Client: The target is a type II toxin-antitoxin system VapC family toxin from Euryarchaeota: MTSENLRIMDANVIIYALIEQNRPNLNSKTVNLKKNSRKIVKRVTEGEKVHITTTQISEAANILEKLTEQDISIRIQRFLLEHPSFRIIETTVQDMKDAHRVVETYKDNKIGLNDAIAYVTMQKLNCKEIYTFDKHFDIFQDVVRIEN

The starting nanobody, numbered sequentially, is: QVQLVESGGGLVQPGGSLRLSCAASGFTFDDDNGNLVGWFRQAPGQGLEAVAAILLLFGITYYADSVKGRFTISRDNSKNTLYLQMNSLRAEDTAVYYCAAQDRPYSLSAGSFDYWGQGTLVTVSS

Computed backbone of the complex, before any changes:
């Protein structure tokens, strides 16, 4: 583990950057999602180092397999697995168990298991910032969502 | 209103080189664009073949097996131009070459590309 203060990247940043296209006359919220996801990805491709979990890579791949042909999904998988900007964090059985307890604790907020895994990983890494458009992370007082 | 215009084709001897250019209007090849762009070719009596492509934002490239190591796709954002550098040309590279772009990346098949240039002829012969 480096001493760098790295952010973690959520799968939805990759999805929005690849699938959502910039179009004139879109409402301001939609334009910001597309623009900001692409800005994040551009910084990462240009050398900003980020954490990404094995679970987030799998989630991105599964979604892209549905939204694109397999050749595109395979190439994104290779990018996520091999690009030097990504510090890949293995999701362990213990991480899954800890994430399950987070889901139980916040059941009324309907936190998903993959979000909880990201949160548990952030706690292990003493990581406070996440690139995500998922507002579920706002329930965590020790987490800051970065949308740009 | 998107226009793609190819140039740089011509007659070249086997082993020679050419660089094709694709100038765009109403469309950008810059790093902020999430589009899939590339080059197709069509030899006489043959279907369209994807030659090279790039996912602009990610910098992810594709090359047909027949051209790997000989062709290089690139772009110049200041000129809004996509390039295909073709080295070690062979007779079987003779074709009309097309620049094409896909608004929403889906596949490398020709049918998924939304915008097409008019093509530029490359002839490789003695």
């Amino acid at each position: 583990m480096t001493s760098e203060n790295l952010r973690i990247m959520d799968a939805n940043v990759i999805i929005y950057a690849l699938i959502e296209q910039n179009r004139p006359n879109l409402n301001s919220k939609t334009v910001n999602l597309k623009k900001n996801s692409r800005k994040i990805v551009k910084r990462v491709t240009e050398g900003e180092k980020v954490h990404i979990t094995t679970t987030q890579i799998s989630e991105a791949a599964n979604i892209l397999e549905k939204l694109t042909e397999q050749d595109i999904s395979i190439r994104i998988q290779r990018f996520l697995l091999e690009h030097p900007s990504f510090r890949i964090i293995e999701t362990t059985v213990q991480d899954m168990k800890d994430a399950h307890r987070v889901v139980e604790t916040y059941k009324d907020n309907k936190i998903g298991l993959n979000d909880a895994i990201a949160y548990v990983t952030m706690q292990k890494l003493n990581c406070k910032e996440i690139y995500t458009f998922d507002k579920h992370f706002d329930i965590f007082q020790d987490v800051v969502r970065i949308e740009n | 209103q998107v226009q793609l215009v190819e140039s740089g084709g011509g007659l070249v001897q086997p082993g020679g080189s050419l660089r094709l250019s694709c100038a765009a209007s109403g469309f950008t090849f810059d790093d902020d664009n999430g589009n899939l762009v590339g080059w197709f070719r069509q030899a006489p009596g043959q279907g369209l073949e994807a030659v090279a492509a790039i996912l602009l934002l990610f910098g992810i490239t594709y090359y047909a097996d027949s051209v790997k190591g000989r062709f290089t796709i690139s772009r110049d954002n200041s000129k809004n131009t996509l390039y295909l550098q073709m080295n070690s040309l062979r007779a079987e590279d003779t074709a009309v070459y097309y620049c094409a772009a896909q608004d929403r990346p889906y596949s490398l098949s020709a049918g998924s590309f939304d915008y097409w240039g008019q093509g530029t002829l490359v002839t490789v012969s003695s």

Consultant: All structures and binding outcomes here are computer predictions, not measurements.

Client: What about leucine in place of the binder's Tyr106 and isoleucine in place of Ser107?

Consultant: In CDR3, Tyr106 rests on target Leu67, Thr68 and Glu69, with a backbone hydrogen bond to Glu69, which Ser107 also touches. Predicted affinity falls far below the start. No reliable pose emerges, and neither mutation can be singled out.

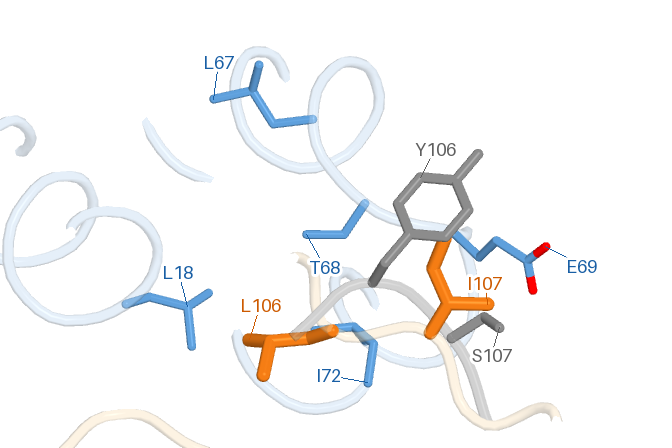
Leu106 and Ile107 overlaid on the earlier pose near target Leu67 and Glu69, with old side chains gray, new ones orange and target residues blue. Dashes in these pictures mark polar contacts in a single prediction; the text counts only contacts that most of the models share.

Client: Serine in place of Asp31, with isoleucine in place of Arg104?

Consultant: CDR1's Asp31 sits near the target's like-charged Glu46, and CDR3's Arg104 grazes target Gln21 and Leu67. Predicted affinity hardly moves, so the start remains the running best. New contacts, including Ile104 against target Gln21, bring no evident benefit.

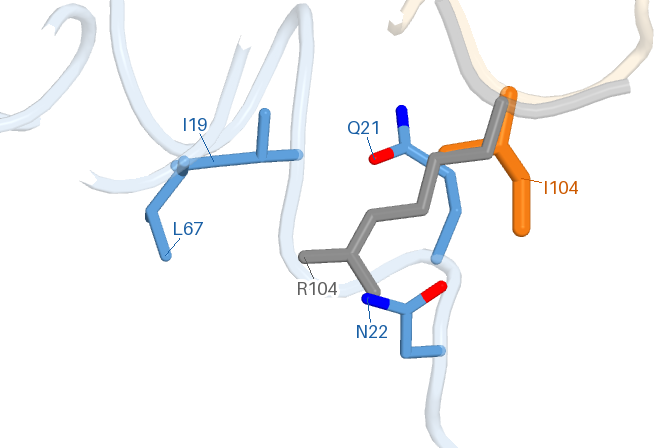
Ile104 near target Gln21 and Leu67.

Client: Valine in place of Phe58, with asparagine in place of Tyr106?

Consultant: CDR2's Phe58 nestles among target Leu18, Val41, Ile76 and Phe79, while Tyr106 covers target Leu67 to Glu69. The design scores far below the start. Its placement is uncertain, perhaps because two aromatic contacts go at once.

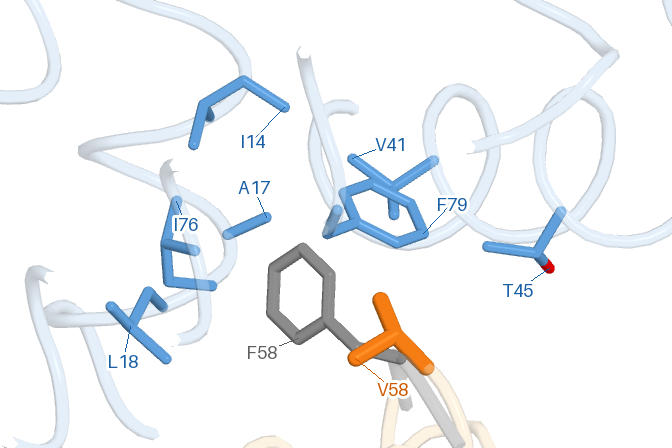
Val58 overlaid on the earlier pose near target Leu18 and Phe79.

Client: Just serine in place of Tyr106?

Consultant: This removes the ring lying along target Leu67 to Glu69, and predicted affinity falls steeply. No dependable pose remains, suggesting the ring helps anchor CDR3.

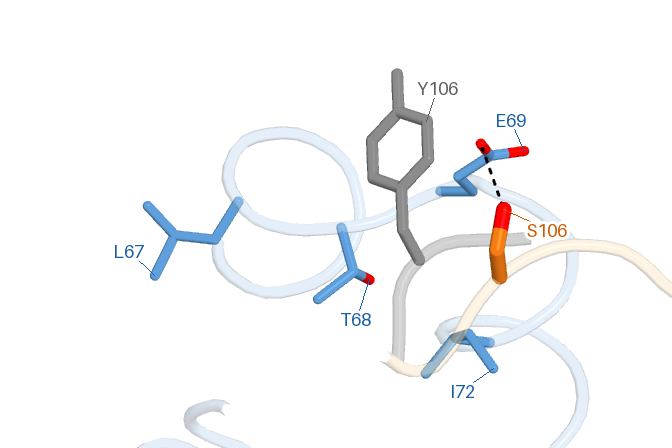
Ser106 near target Leu67, Thr68 and Glu69.

Client: Tyrosine in place of Phe58?

Consultant: Phe58 occupies the hydrophobic pocket around target Leu18 and Phe79. The design is predicted to bind much worse, with no settled pose. The added hydroxyl probably lacks room or a polar partner.

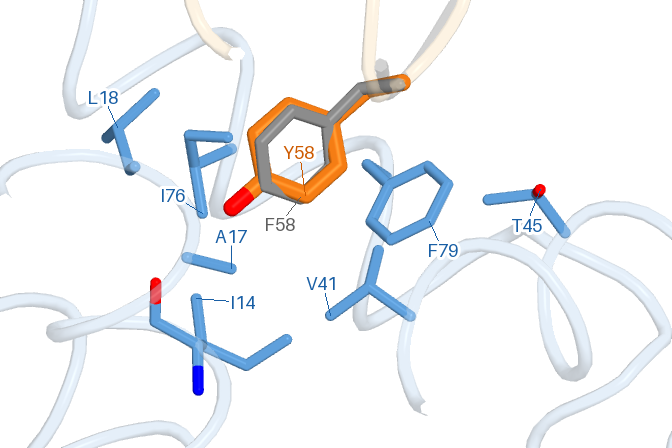
Tyr58 overlaid on the earlier pose near target Val41 and Phe79.

Client: Serine in place of Asp31, with glutamate in place of Asp103?

Consultant: Asp31 neighbors target Glu46, and CDR3's Asp103 brushes target Gln21. The design scores level with the start and is not kept. Ser31 makes little contact, while Glu103 approaches target Glu20, possibly trading one repulsion for another.

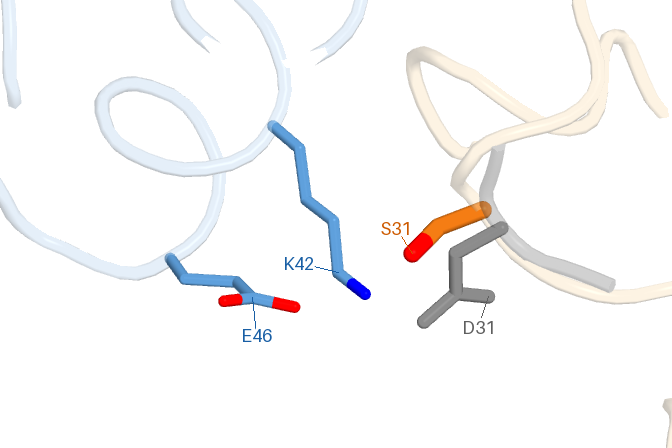
Ser31 near target Lys42 and Glu46.

Client: Isoleucine in place of Leu55?

Consultant: Leu55, in CDR2, leans on target Leu18. Predicted affinity rises, making this the running best. Ile55 only skims target Leu18 and Ile76, but binder Ser107 gains a hydrogen bond to target Glu69. The different branching may let the loops settle better.

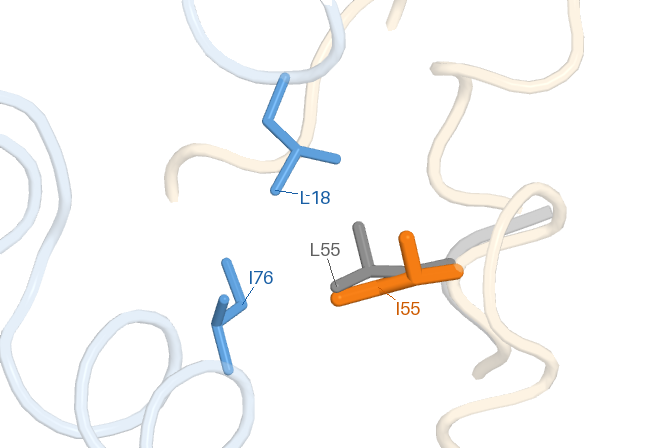
Ile55 near target Leu18 and Ile76.

Client: Glutamate in place of Tyr62, with histidine in place of Leu108?

Consultant: CDR2's Tyr62 lies against target Arg75, and CDR3's Leu108 against target Ile72. This scores far below the running best and has no trustworthy pose. More polar side chains may pack poorly on that helix, though either mutation could be responsible.

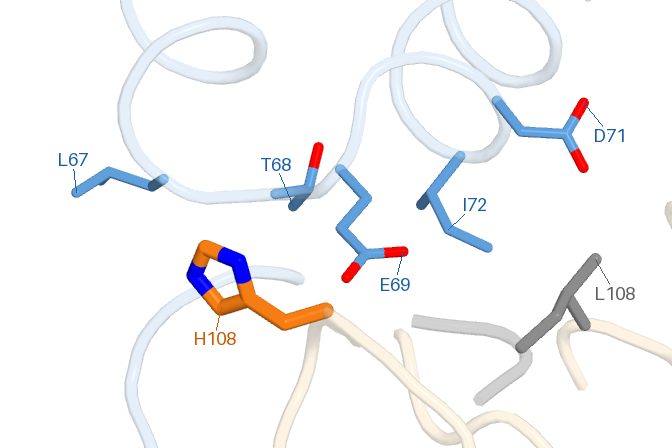
His108 overlaid on the earlier pose near target Asp71 and Ile72.

Client: Leucine in place of Tyr106, on its own?

Consultant: The tyrosine spans target Leu67 to Glu69. With leucine, the design is predicted to bind worse. The backbone hydrogen bond survives but the packing goes, so hydrophobicity alone seems insufficient.

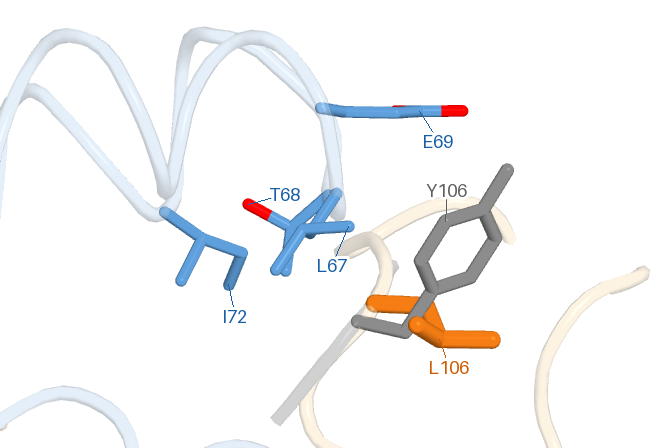
Leu106 near target Leu67 and Glu69.

Client: And asparagine in place of Tyr106?

Consultant: The same ring leaves target Leu67 to Glu69, and predicted affinity falls. Asn106 keeps only the backbone bond, probably being too small to cover that surface.

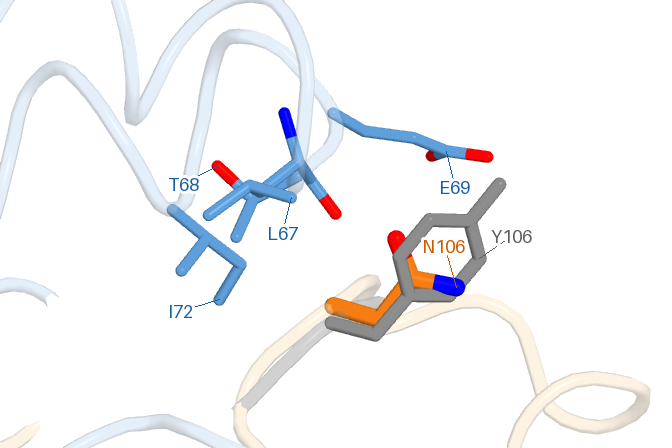
Asn106 near target Thr68 and Glu69.

Client: Arginine in place of Ser107?

Consultant: Ser107 touches and hydrogen-bonds to target Glu69. Predicted affinity drops sharply, leaving no reliable pose. Despite its complementary charge, arginine may be too long to fit.

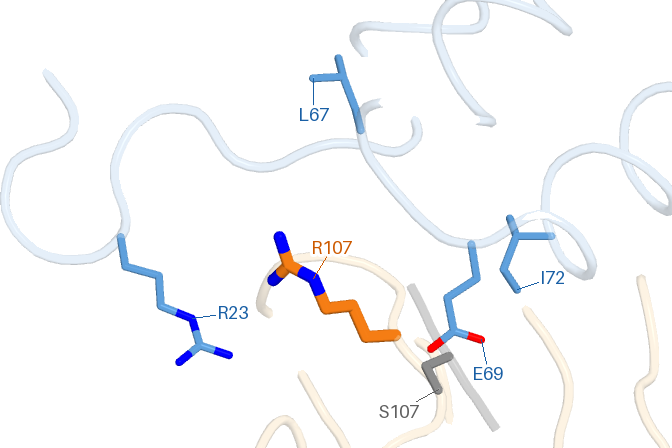
Arg107 near target Arg23 and Glu69.

Client: Serine in place of Asp31, with tyrosine in place of Leu108?

Consultant: Asp31 now has no stable partner, and Leu108 touches target Ile72. The pair is predicted to bind better, and both join the running best. Ser31 grazes target Lys42 and Glu46, while Tyr108 spreads across target Asp71, Ile72 and Arg75. That broader packing plausibly helps, although no design isolates it.

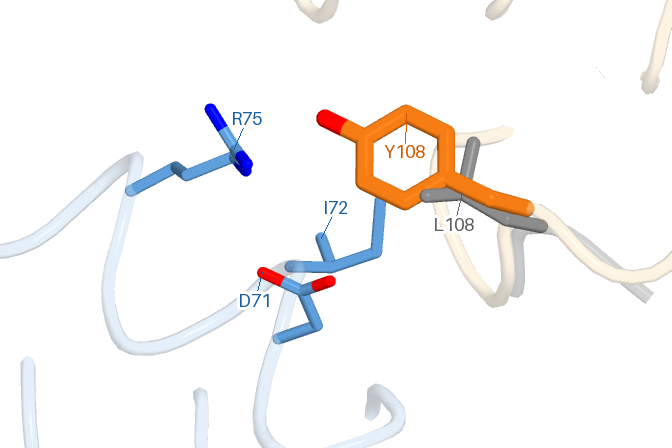
Tyr108 near target Asp71, Ile72 and Arg75.

Client: Arginine in place of Ser107, with alanine in place of Tyr108?

Consultant: Ser107 bonds to target Glu69, and Tyr108 covers target Asp71, Ile72 and Arg75. The design scores far below the running best. Its pose is unresolved, possibly through both crowding and lost packing.

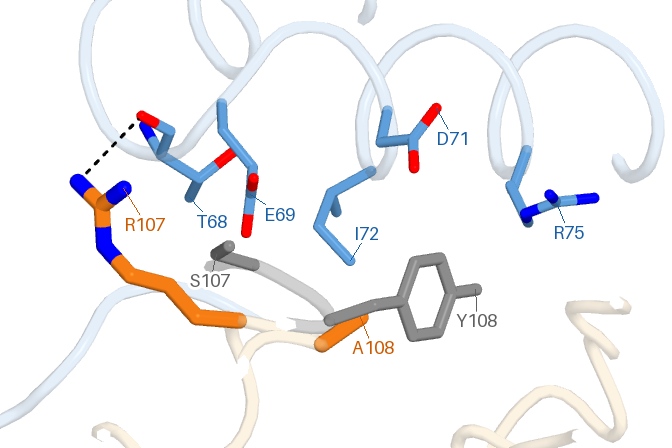
Arg107 and Ala108 near target Glu69 and Ile72.

Client: Phenylalanine in place of Ile60?

Consultant: CDR2's Ile60 sits against target Arg75, Ile76 and Phe79. Predicted affinity falls heavily, and no convincing pose appears. The ring is probably too bulky against this helix.

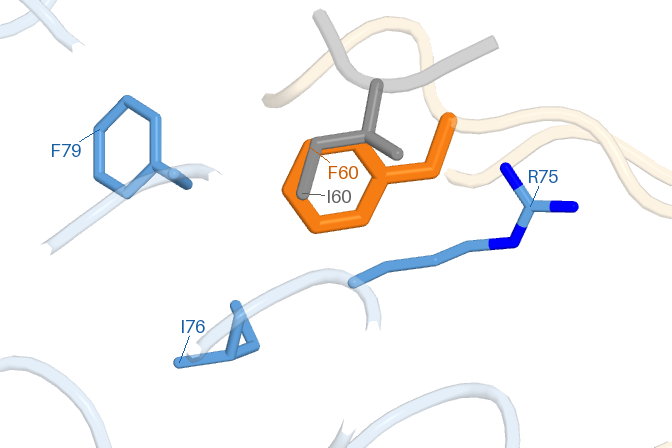
Phe60 near target Arg75, Ile76 and Phe79.

Client: Tryptophan in place of Gly34?

Consultant: Gly34, in CDR1, lightly contacts target Gln21 and Arg38. This design is predicted to bind far worse and cannot be placed reliably. The loop may need glycine's small size or flexibility.

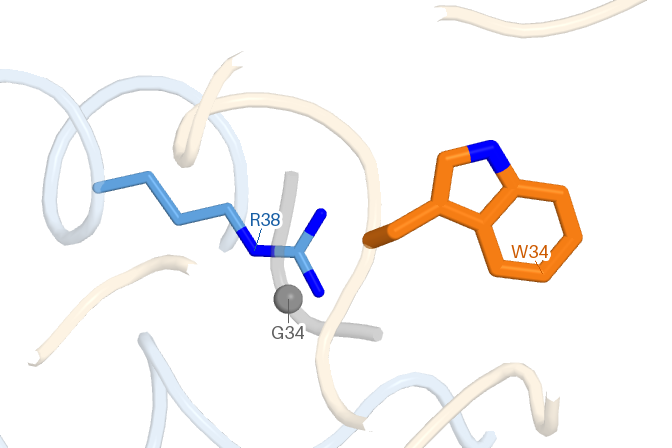
Trp34 near target Arg38.

Client: Leucine in place of both Tyr106 and Tyr108?

Consultant: Their rings cover target Leu67 to Glu69, and Asp71, Ile72 and Arg75, respectively. Predicted affinity falls a long way. Leu106 retains only the backbone bond, Leu108 just reaches target Asp71, and binder Asp30 loses its salt bridge to target Lys42. Flat rings seem to suit this surface better.

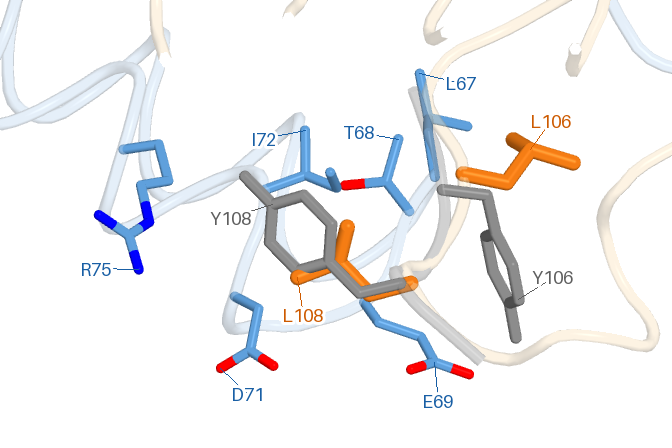
Leu106 and Leu108 near target Glu69 and Asp71.

Client: Threonine in place of Tyr106?

Consultant: Tyr106 still lies along target Leu67 to Glu69. The design scores below the running best. The backbone bond persists and binder Tyr108 gains a hydrogen bond to target Arg75, apparently too little to offset the lost packing.

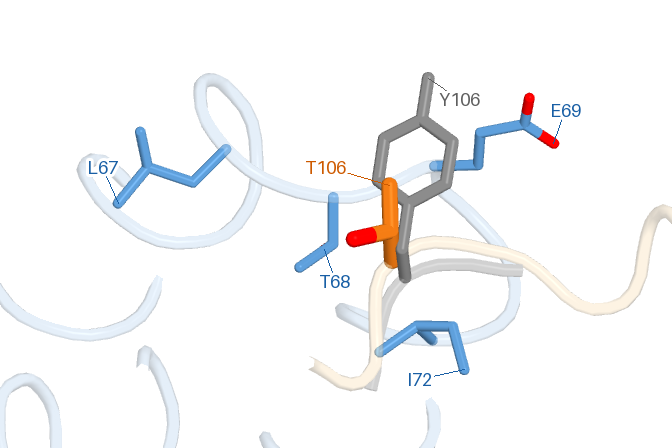
Thr106 near target Leu67 and Glu69.

Client: Leucine in place of Phe58?

Consultant: Phe58 now contacts target Ile14, Leu18, Val41, Ile76 and Phe79. Predicted affinity rises, and the mutation is kept. Leu58 retains target Leu18, Ile76 and Phe79, and binder Leu57 regains target Lys42. The contacts do not clearly explain the gain, though a smaller nonpolar side chain may fit more easily.

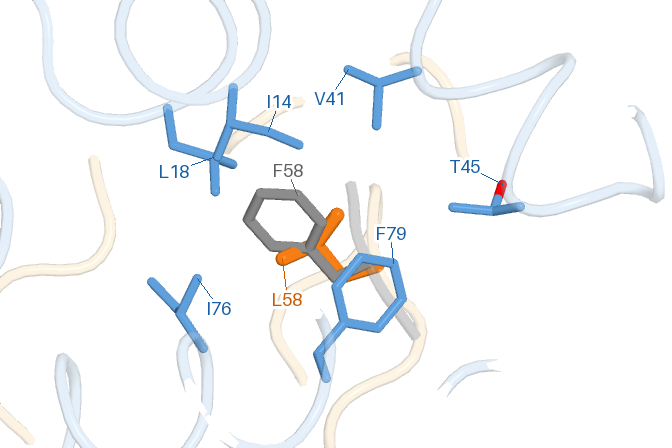
Leu58 near target Leu18, Ile76 and Phe79.

Client: Which design is best overall?

Consultant: The one carrying Ser31, Ile55, Leu58 and Tyr108, predicted to bind far better than the start: QVQLVESGGGLVQPGGSLRLSCAASGFTFDSDNGNLVGWFRQAPGQGLEAVAAIILLLGITYYADSVKGRFTISRDNSKNTLYLQMNSLRAEDTAVYYCAAQDRPYSYSAGSFDYWGQGTLVTVSS

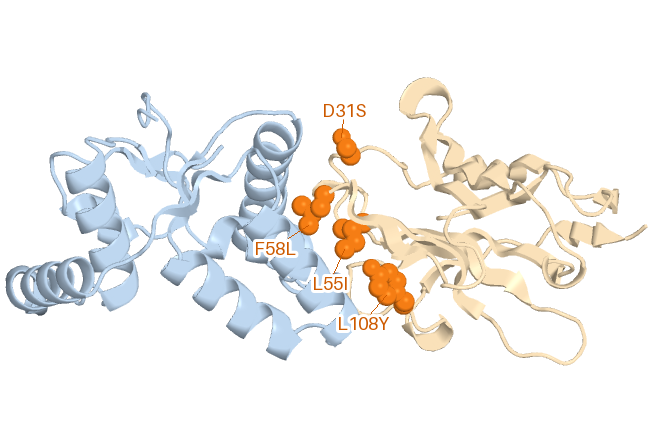
The final complex, target pale blue and binder pale orange, with side chains changed from the start as orange spheres.

Client: What does this target want from a binder?

Consultant: The predictions favor aliphatic CDR2 side chains, Ile55, Leu57, Leu58 and Ile60, on the helical patch formed by target Leu18, Val41, Ile76 and Phe79. In CDR3, they favor a small hydrogen-bonding Ser107 between tyrosines at 106 and 108, covering the target from Leu67 to Arg75. In support, binder Thr61 and Tyr62 engage target Arg75, and binder Asp30 pairs with target Lys42.

They disfavor bulky replacements at binder positions 34, 60 and 107, tyrosine's hydroxyl at 58, and losing the ring at 106, even when its backbone hydrogen bond survives.